Biochemist: The target is a bacterial 3-hydroxyacyl-ACP dehydratase.

Target sequence: MRLTNGLFIIESIQDTEGGFEAVLRTNPEHPIYKAHFPGSPITPGVCIIQAAGELLEKILNRKLYLKTVKNVKFLSVIIPEEGKKIRYSFSNIAEDENGVKTQVVVSDDSTVYAKISLIFSNERL

Starting binder: EDYIKLNIEIGFDESSGKTIYIVEIEFVRRGKRVRVRRRVTGPPDDDRLFYYLVLSLLAPLLLLLINN

The two are predicted to dock like this:
Amino acid sequence: MRLTNGLFIIESIQDTEGGFEAVLRTNPEHPIYKAHFPGSPITPGVCIIQAAGELLEKILNRKLYLKTVKNVKFLSVIIPEEGKKIRYSFSNIAEDENGVKTQVVVSDDSTVYAKISLIFSNERL
Amino acid sequence: EDYIKLNIEIGFDESSGKTIYIVEIEFVRRGKRVRVRRRVTGPPDDDRLFYYLVLSLLAPLLLLLINN
């Protein structure tokens, strides 16, 4: 499943000293915003989390199965706007034979939108 | 500070063959705290069900944010 199926557009993914950084562009024309919410488009928190998982799969080039969403904090709403970019900064990526853990900060130059801790399994539950 | 905190644990119920989601959401806005905990079931590997679950739980939280 691709959450980037029109909701976010990947601009770049770069290695960083502590992990990876992805830059995404928002899409105010995505149909979900007609329902969430009419007259007040707000990016659903689940989409923010799903995009982190899809990015991690792309970064690691393998399929991952979400196991735990741990202490995710949504600190500000992401309002989509034409030309608006957000960053997914991945850190503390830890892999073992069973899966992958990571921390992600979703932000732009002025705002931290979410702090996310995720645990994935290499195998479907 | 104001936030929405989310915890989800995903498991599998072998007797029914269904994926089990234990979802806890904590809403904090201007000193007010609301905690919601729900158990949801669905077919294995159905990300769409997870999506609908989170949307249905976030609507009350959005009303809290808008009303202040």

All structures and outcomes here come from computation, not from experiment.

With the starting binder as the reference, what comes of L to H at position 6 together with I to L at position 10?

Structural biologist: Both sit in the binder's first strand, which pairs with the target's backbone. L6 touches target V69 and F74, and I10 touches target L66, K67 and L125. Predicted binding is much weaker, and the model cannot place the variant reliably. Histidine may be too polar for that greasy patch, but the replacements aren't separated here.

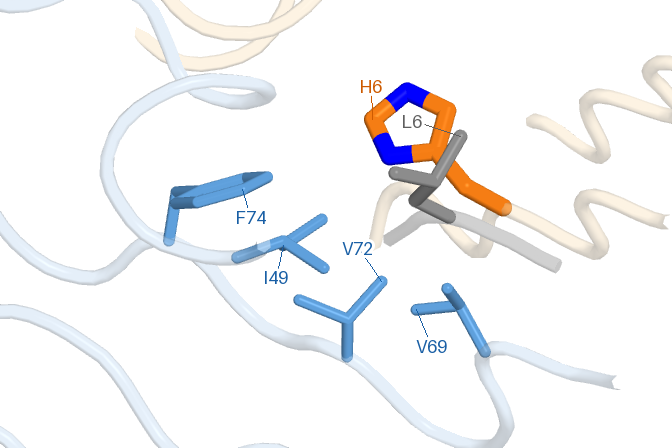
L to H at position 6 near target V69 and F74, with the old side chain gray, the new one orange and target residues blue. Each close-up shows one of several predicted models, with close polar atoms joined by dashes; a bond that most other predictions lack is treated as absent in the text.

Biochemist: What about Y to L at position 51?

Structural biologist: Y51, on the binder's helix, rests against target V46 and C47. Predicted affinity is about the same. Leucine keeps no consistent contact, so the ring probably contributes little.

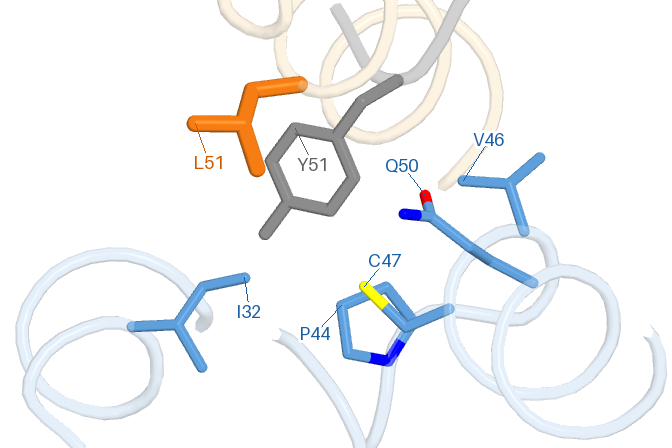
Y to L at position 51, with target V46, C47 and Q50.

Biochemist: And L to K at position 6?

Structural biologist: This removes the leucine lying against target V69 and F74. The variant is far less likely to bind, by the model. No dependable bound arrangement emerges, plausibly because burying a charge among nonpolar side chains is costly.

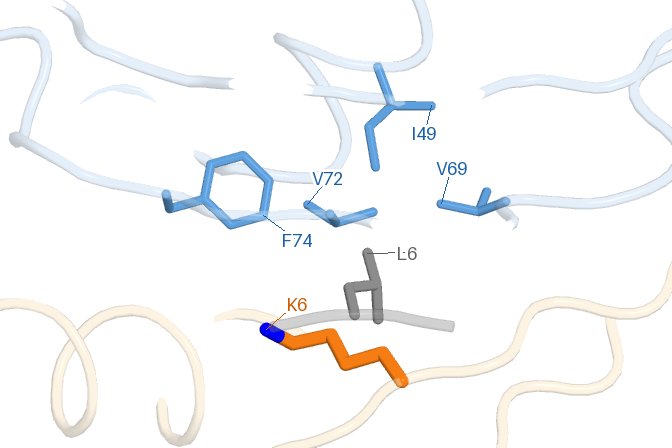
L to K at position 6, with target I49, V69, V72 and F74.

Biochemist: How does F to V at position 50 fare?

Structural biologist: F50 reaches from the binder's helix to target V46. Predicted binding is essentially unchanged. The smaller valine has no lasting contact, suggesting that this one is dispensable.

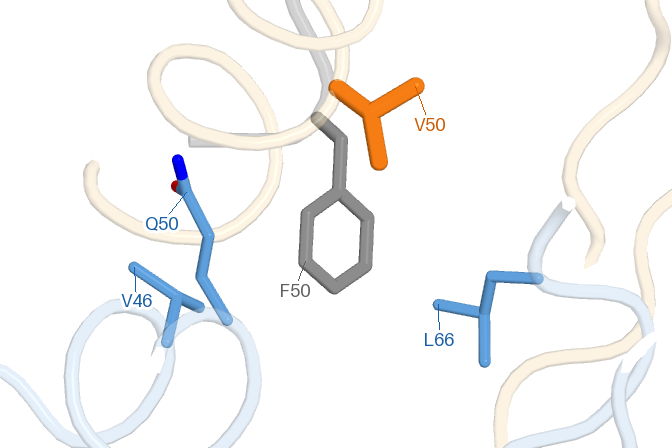
F to V at position 50, with target V46, Q50 and L66.

Biochemist: What of I to S at position 8 with I to Y at position 10?

Structural biologist: Binder I8 meets target V69, I10 meets target L66, K67 and L125, and both make backbone hydrogen bonds. The pair is computed to be unfavorable, leaving the binder's placement uncertain. Serine gives up nonpolar surface and tyrosine adds bulk, and either could disturb the strand pairing.

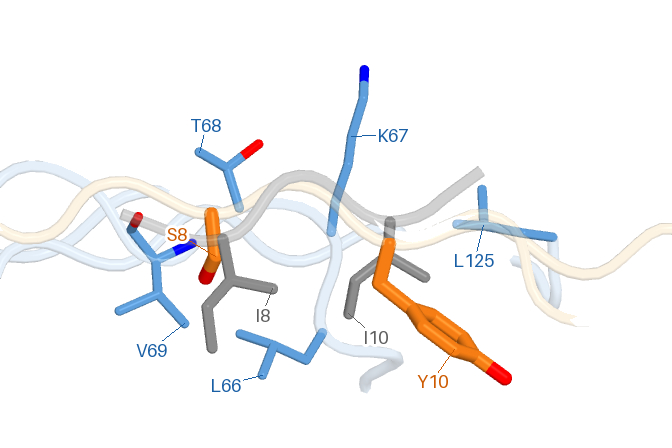
I to S at position 8 and I to Y at position 10, laid onto the reference's pose beside target L66, K67, V69 and L125.

Biochemist: And I to V at position 8 with L to R at position 63?

Structural biologist: I8 lies against target V69, while L63, on the binder's helix, has no regular partner on the target. Predicted affinity is higher, and this variant becomes the reference. Valine, well suited to strands, keeps the side-chain contact and backbone hydrogen bond with target V69. Arginine reaches target F37, and binder N7 gains contact and a hydrogen bond with target N71. Arginine against an aromatic ring may help, but neither replacement can take the credit alone.

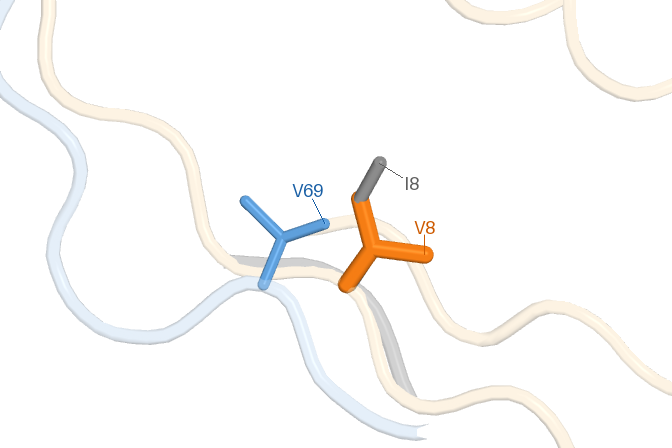
I to V at position 8, with target V69.

Biochemist: What does Y to F at position 3 do?

Structural biologist: Y3, early in the binder's first strand, leans on target K73. The replacement is computed to be neutral. Phenylalanine only grazes target F74 and L75. Binder L58 picks up target F74 while binder N7 loses some contact with target N71, perhaps an even trade.

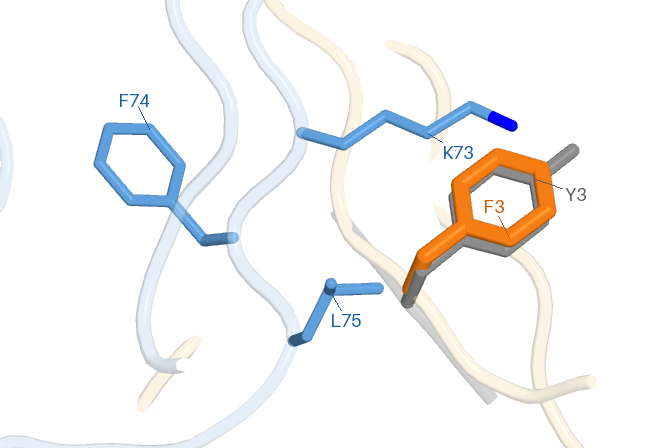
Y to F at position 3, with target K73, F74 and L75.

Biochemist: How about I to M at position 10?

Structural biologist: In this reference, I10 touches target L66 and K67. The variant is a poorer predicted binder. Methionine retains the backbone hydrogen bond to target K67, but its side chain meets target L125 instead, and binder N7 loses its added interactions with target N71. A flexible side chain may support the strand less well than branched isoleucine.

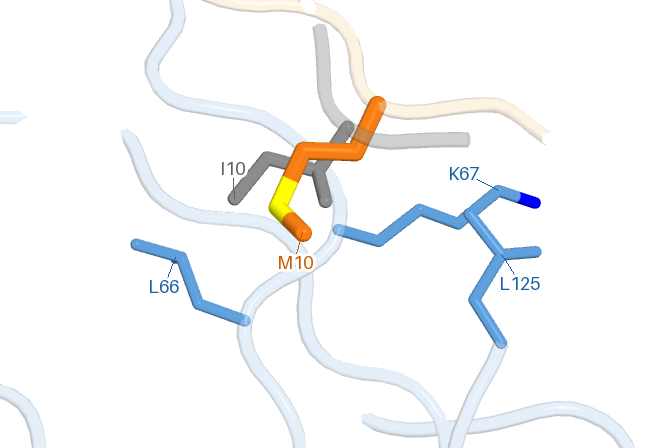
I to M at position 10, with target L66, K67 and L125.

Biochemist: And R to K at position 63?

Structural biologist: The arginine lies against target F37. Predicted affinity hardly moves. Lysine touches the same ring, so either long, positive side chain seems to serve. The reference keeps arginine.

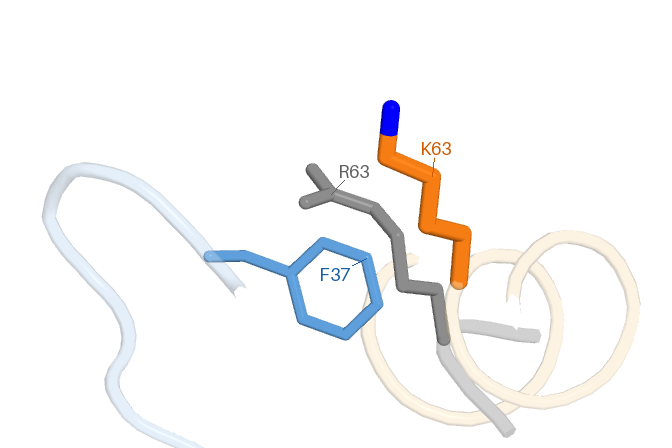
R to K at position 63, with target F37.

Biochemist: What happens with L to E at position 62?

Structural biologist: This leucine on the binder's helix contacts target I42 and V77. Predicted binding is much stronger, making this the new reference. Glutamate hydrogen bonds to target H36 and the backbone of target G45, and touches target F37. It probably satisfies polar groups that leucine cannot. Elsewhere, binder D47 gains a salt bridge to target R124, and binder F50 and L58 reach target V69 and F74, respectively.

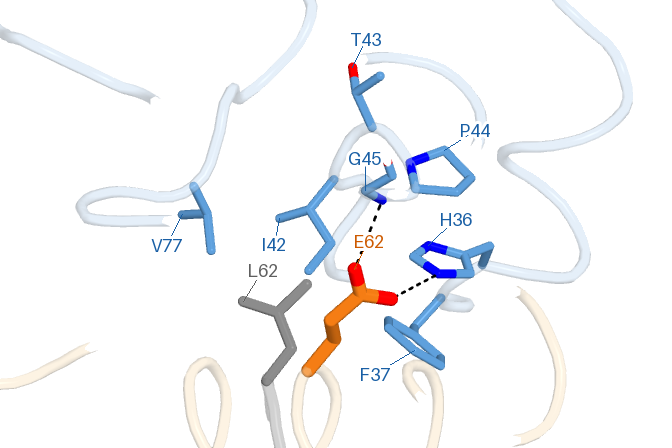
L to E at position 62, with target H36, F37, I42, G45 and V77.

Biochemist: What about L to F at position 6 with L to H at position 55?

Structural biologist: L6 sits against target V69 and F74, and L55, on the binder's helix, against target P44 and V46. Together the replacements are computed to be strongly unfavorable. Phenylalanine additionally touches target I49 and V72, but the backbone hydrogen bond to target N71 goes, and binder K5 and N7 lose contacts. Histidine keeps only target V46. The larger ring at position 6 may pry the strands apart, though histidine's polarity could also be responsible.

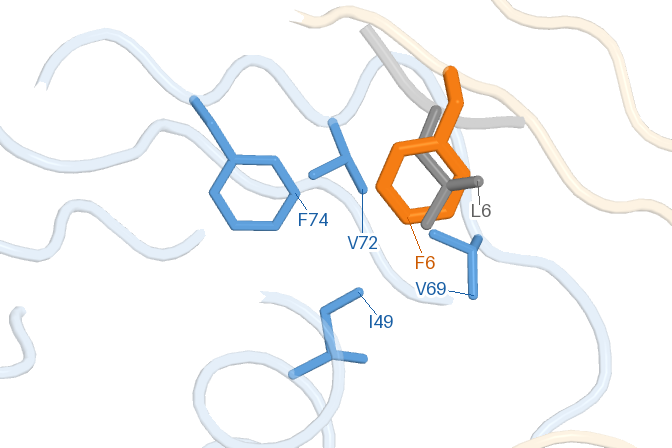
L to F at position 6, with target I49, V69, V72 and F74.

Biochemist: And K to L at position 5?

Structural biologist: K5, in the binder's first strand, runs alongside target N71 and K73. The variant is about as likely to bind, by the model. Leucine touches the same pair, so the charge appears unnecessary.

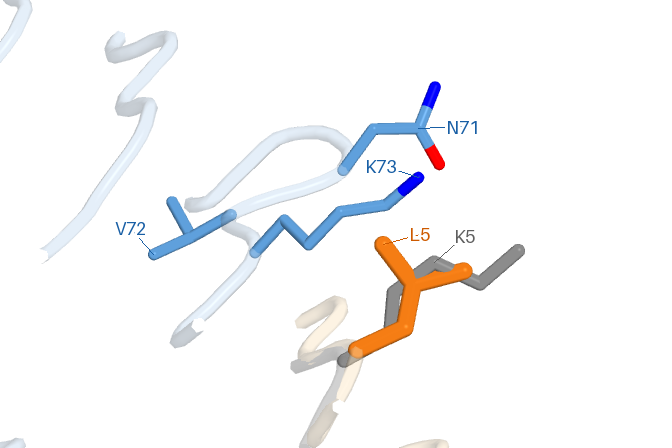
K to L at position 5, with target N71, V72 and K73.

Biochemist: How does L to S at position 6 fare with L to V at position 55?

Structural biologist: The first leucine contacts target V69 and F74, the second target P44 and V46. Predicted affinity is far lower, and the model finds no convincing complex. Both side chains shrink, and lost nonpolar contact at position 6 is a plausible cause, although position 55 may share the blame.

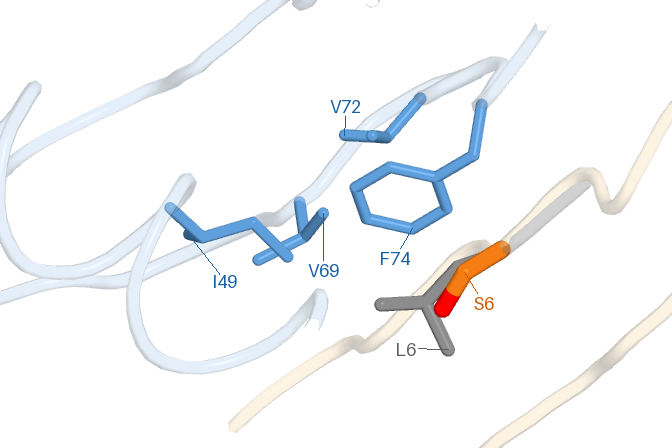
L to S at position 6, with target I49, V69, V72 and F74.

Biochemist: What if K to L at position 5 comes with I to A at position 66?

Structural biologist: K5 touches target N71 and K73, while I66, near the end of the binder's helix, touches target F37, S40 and I42. Predicted binding stays about level. Leucine keeps the lysine's partners, and alanine meets target I42 and V77. Binder L65 gains target S76 as binder E62 loses target F37, so the helix end seems able to adjust.

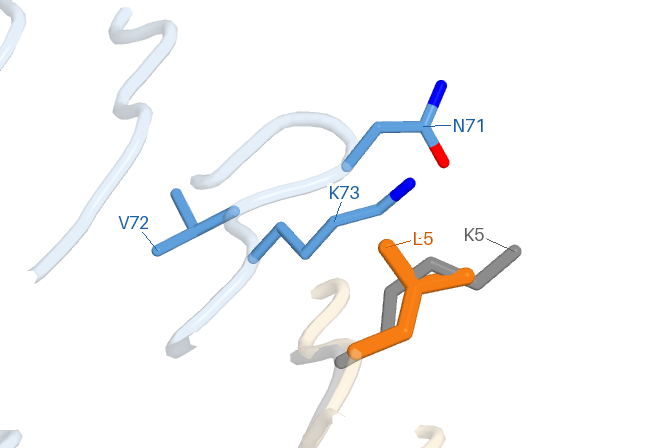
K to L at position 5, beside target N71, V72 and K73.

Biochemist: And K to L at position 5 with Y to V at position 51?

Structural biologist: The lysine again meets target N71 and K73, and the tyrosine now rests on target V46 and Q50. This is a comparable predicted binder. Both new side chains keep those partners, which may explain the tolerance, and binder F50 also reaches target Q50.

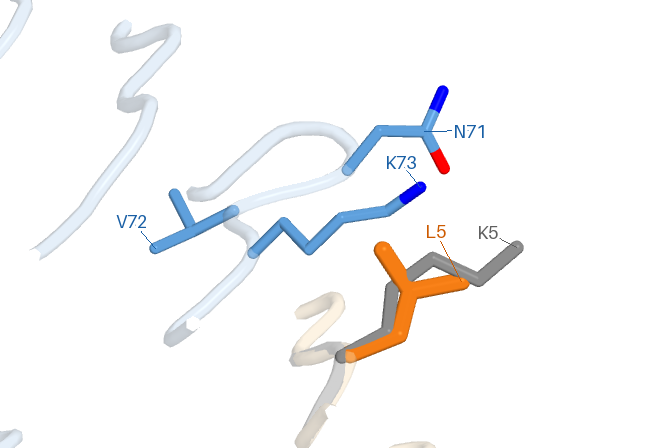
K to L at position 5, near target N71, V72 and K73.

Biochemist: What does Y to V at position 51 do alone?

Structural biologist: It removes the ring lying on target V46 and Q50, and predicted affinity is much the same. Valine touches both, while binder F50 adds target I49 and Q50. As with leucine earlier, an aromatic side chain seems optional here.

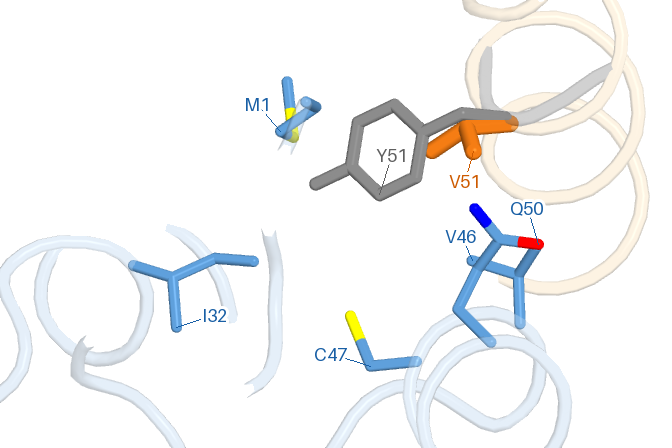
Y to V at position 51, with target V46, C47 and Q50.

Biochemist: How about E to D at position 62?

Structural biologist: The glutamate hydrogen bonds to target H36 and the G45 backbone, and touches target F37. The variant is a much poorer predicted binder. Aspartate keeps the bond to target G45 but touches target H36 without hydrogen bonding, and binder D47 loses its salt bridge to target R124. The charge is the same, so being one carbon shorter probably stops it from bridging both partners.

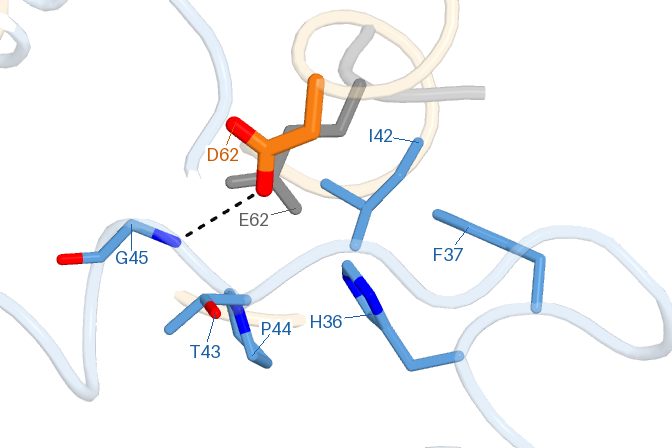
E to D at position 62, with target H36, F37 and G45.

Biochemist: And D to N at position 2?

Structural biologist: D2, in the loop before the binder's first strand, only brushes target L75. Removing its charge is computed to make no real difference. Asparagine just skims target F74 and L75, as fits a peripheral position.

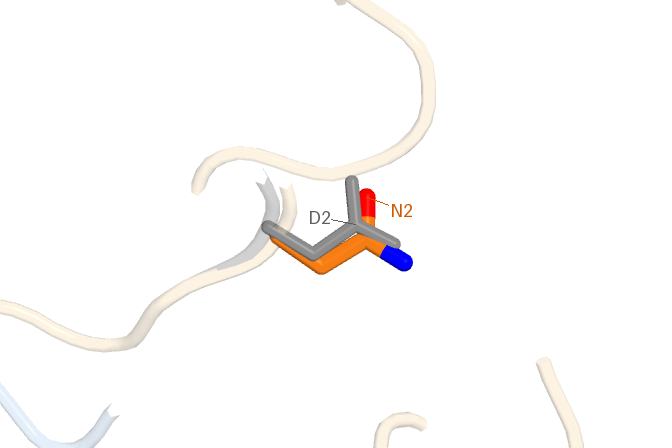
D to N at position 2, with no target residue near enough to be drawn.

Biochemist: Which design comes out best overall?

Structural biologist: The current reference, carrying I to V at position 8, L to E at position 62 and L to R at position 63. Its predicted binding is much stronger than the starting binder's, and its interface is modelled with confidence.

Final binder: EDYIKLNVEIGFDESSGKTIYIVEIEFVRRGKRVRVRRRVTGPPDDDRLFYYLVLSLLAPLERLLINN

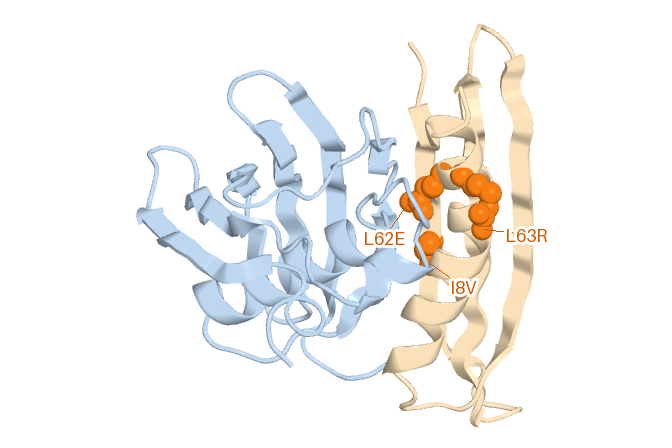
The whole final complex, with the target pale blue, the binder pale orange and side chains that differ from the start as orange spheres.

Biochemist: So what does this target want from a binder?

Structural biologist: The predictions favor a binder strand, roughly positions 4 to 10, that pairs with the target's backbone from K67 to F74 and presents nonpolar side chains of fitting size. That means leucine at position 6 against target V69 and F74, valine or isoleucine at 8, and isoleucine rather than methionine at 10. They argue against lysine at position 6. Histidine, serine and phenylalanine there also fare badly, though each comes with a second replacement, and serine at 8 with tyrosine at 10 is disfavored too.

On the binder's helix, the clearest preference is glutamate at position 62, long enough to hydrogen bond to both target H36 and the G45 backbone; leucine and aspartate fall far short. Arginine or lysine at 63 suits target F37. Leucine at 55, against target P44 and V46, is the cautious choice, since it is never replaced alone. Binder positions 2, 3, 5, 50, 51 and 66 tolerate the replacements tried, so the predictions leave room there, provided the strand's nonpolar fit and the glutamate's reach are preserved.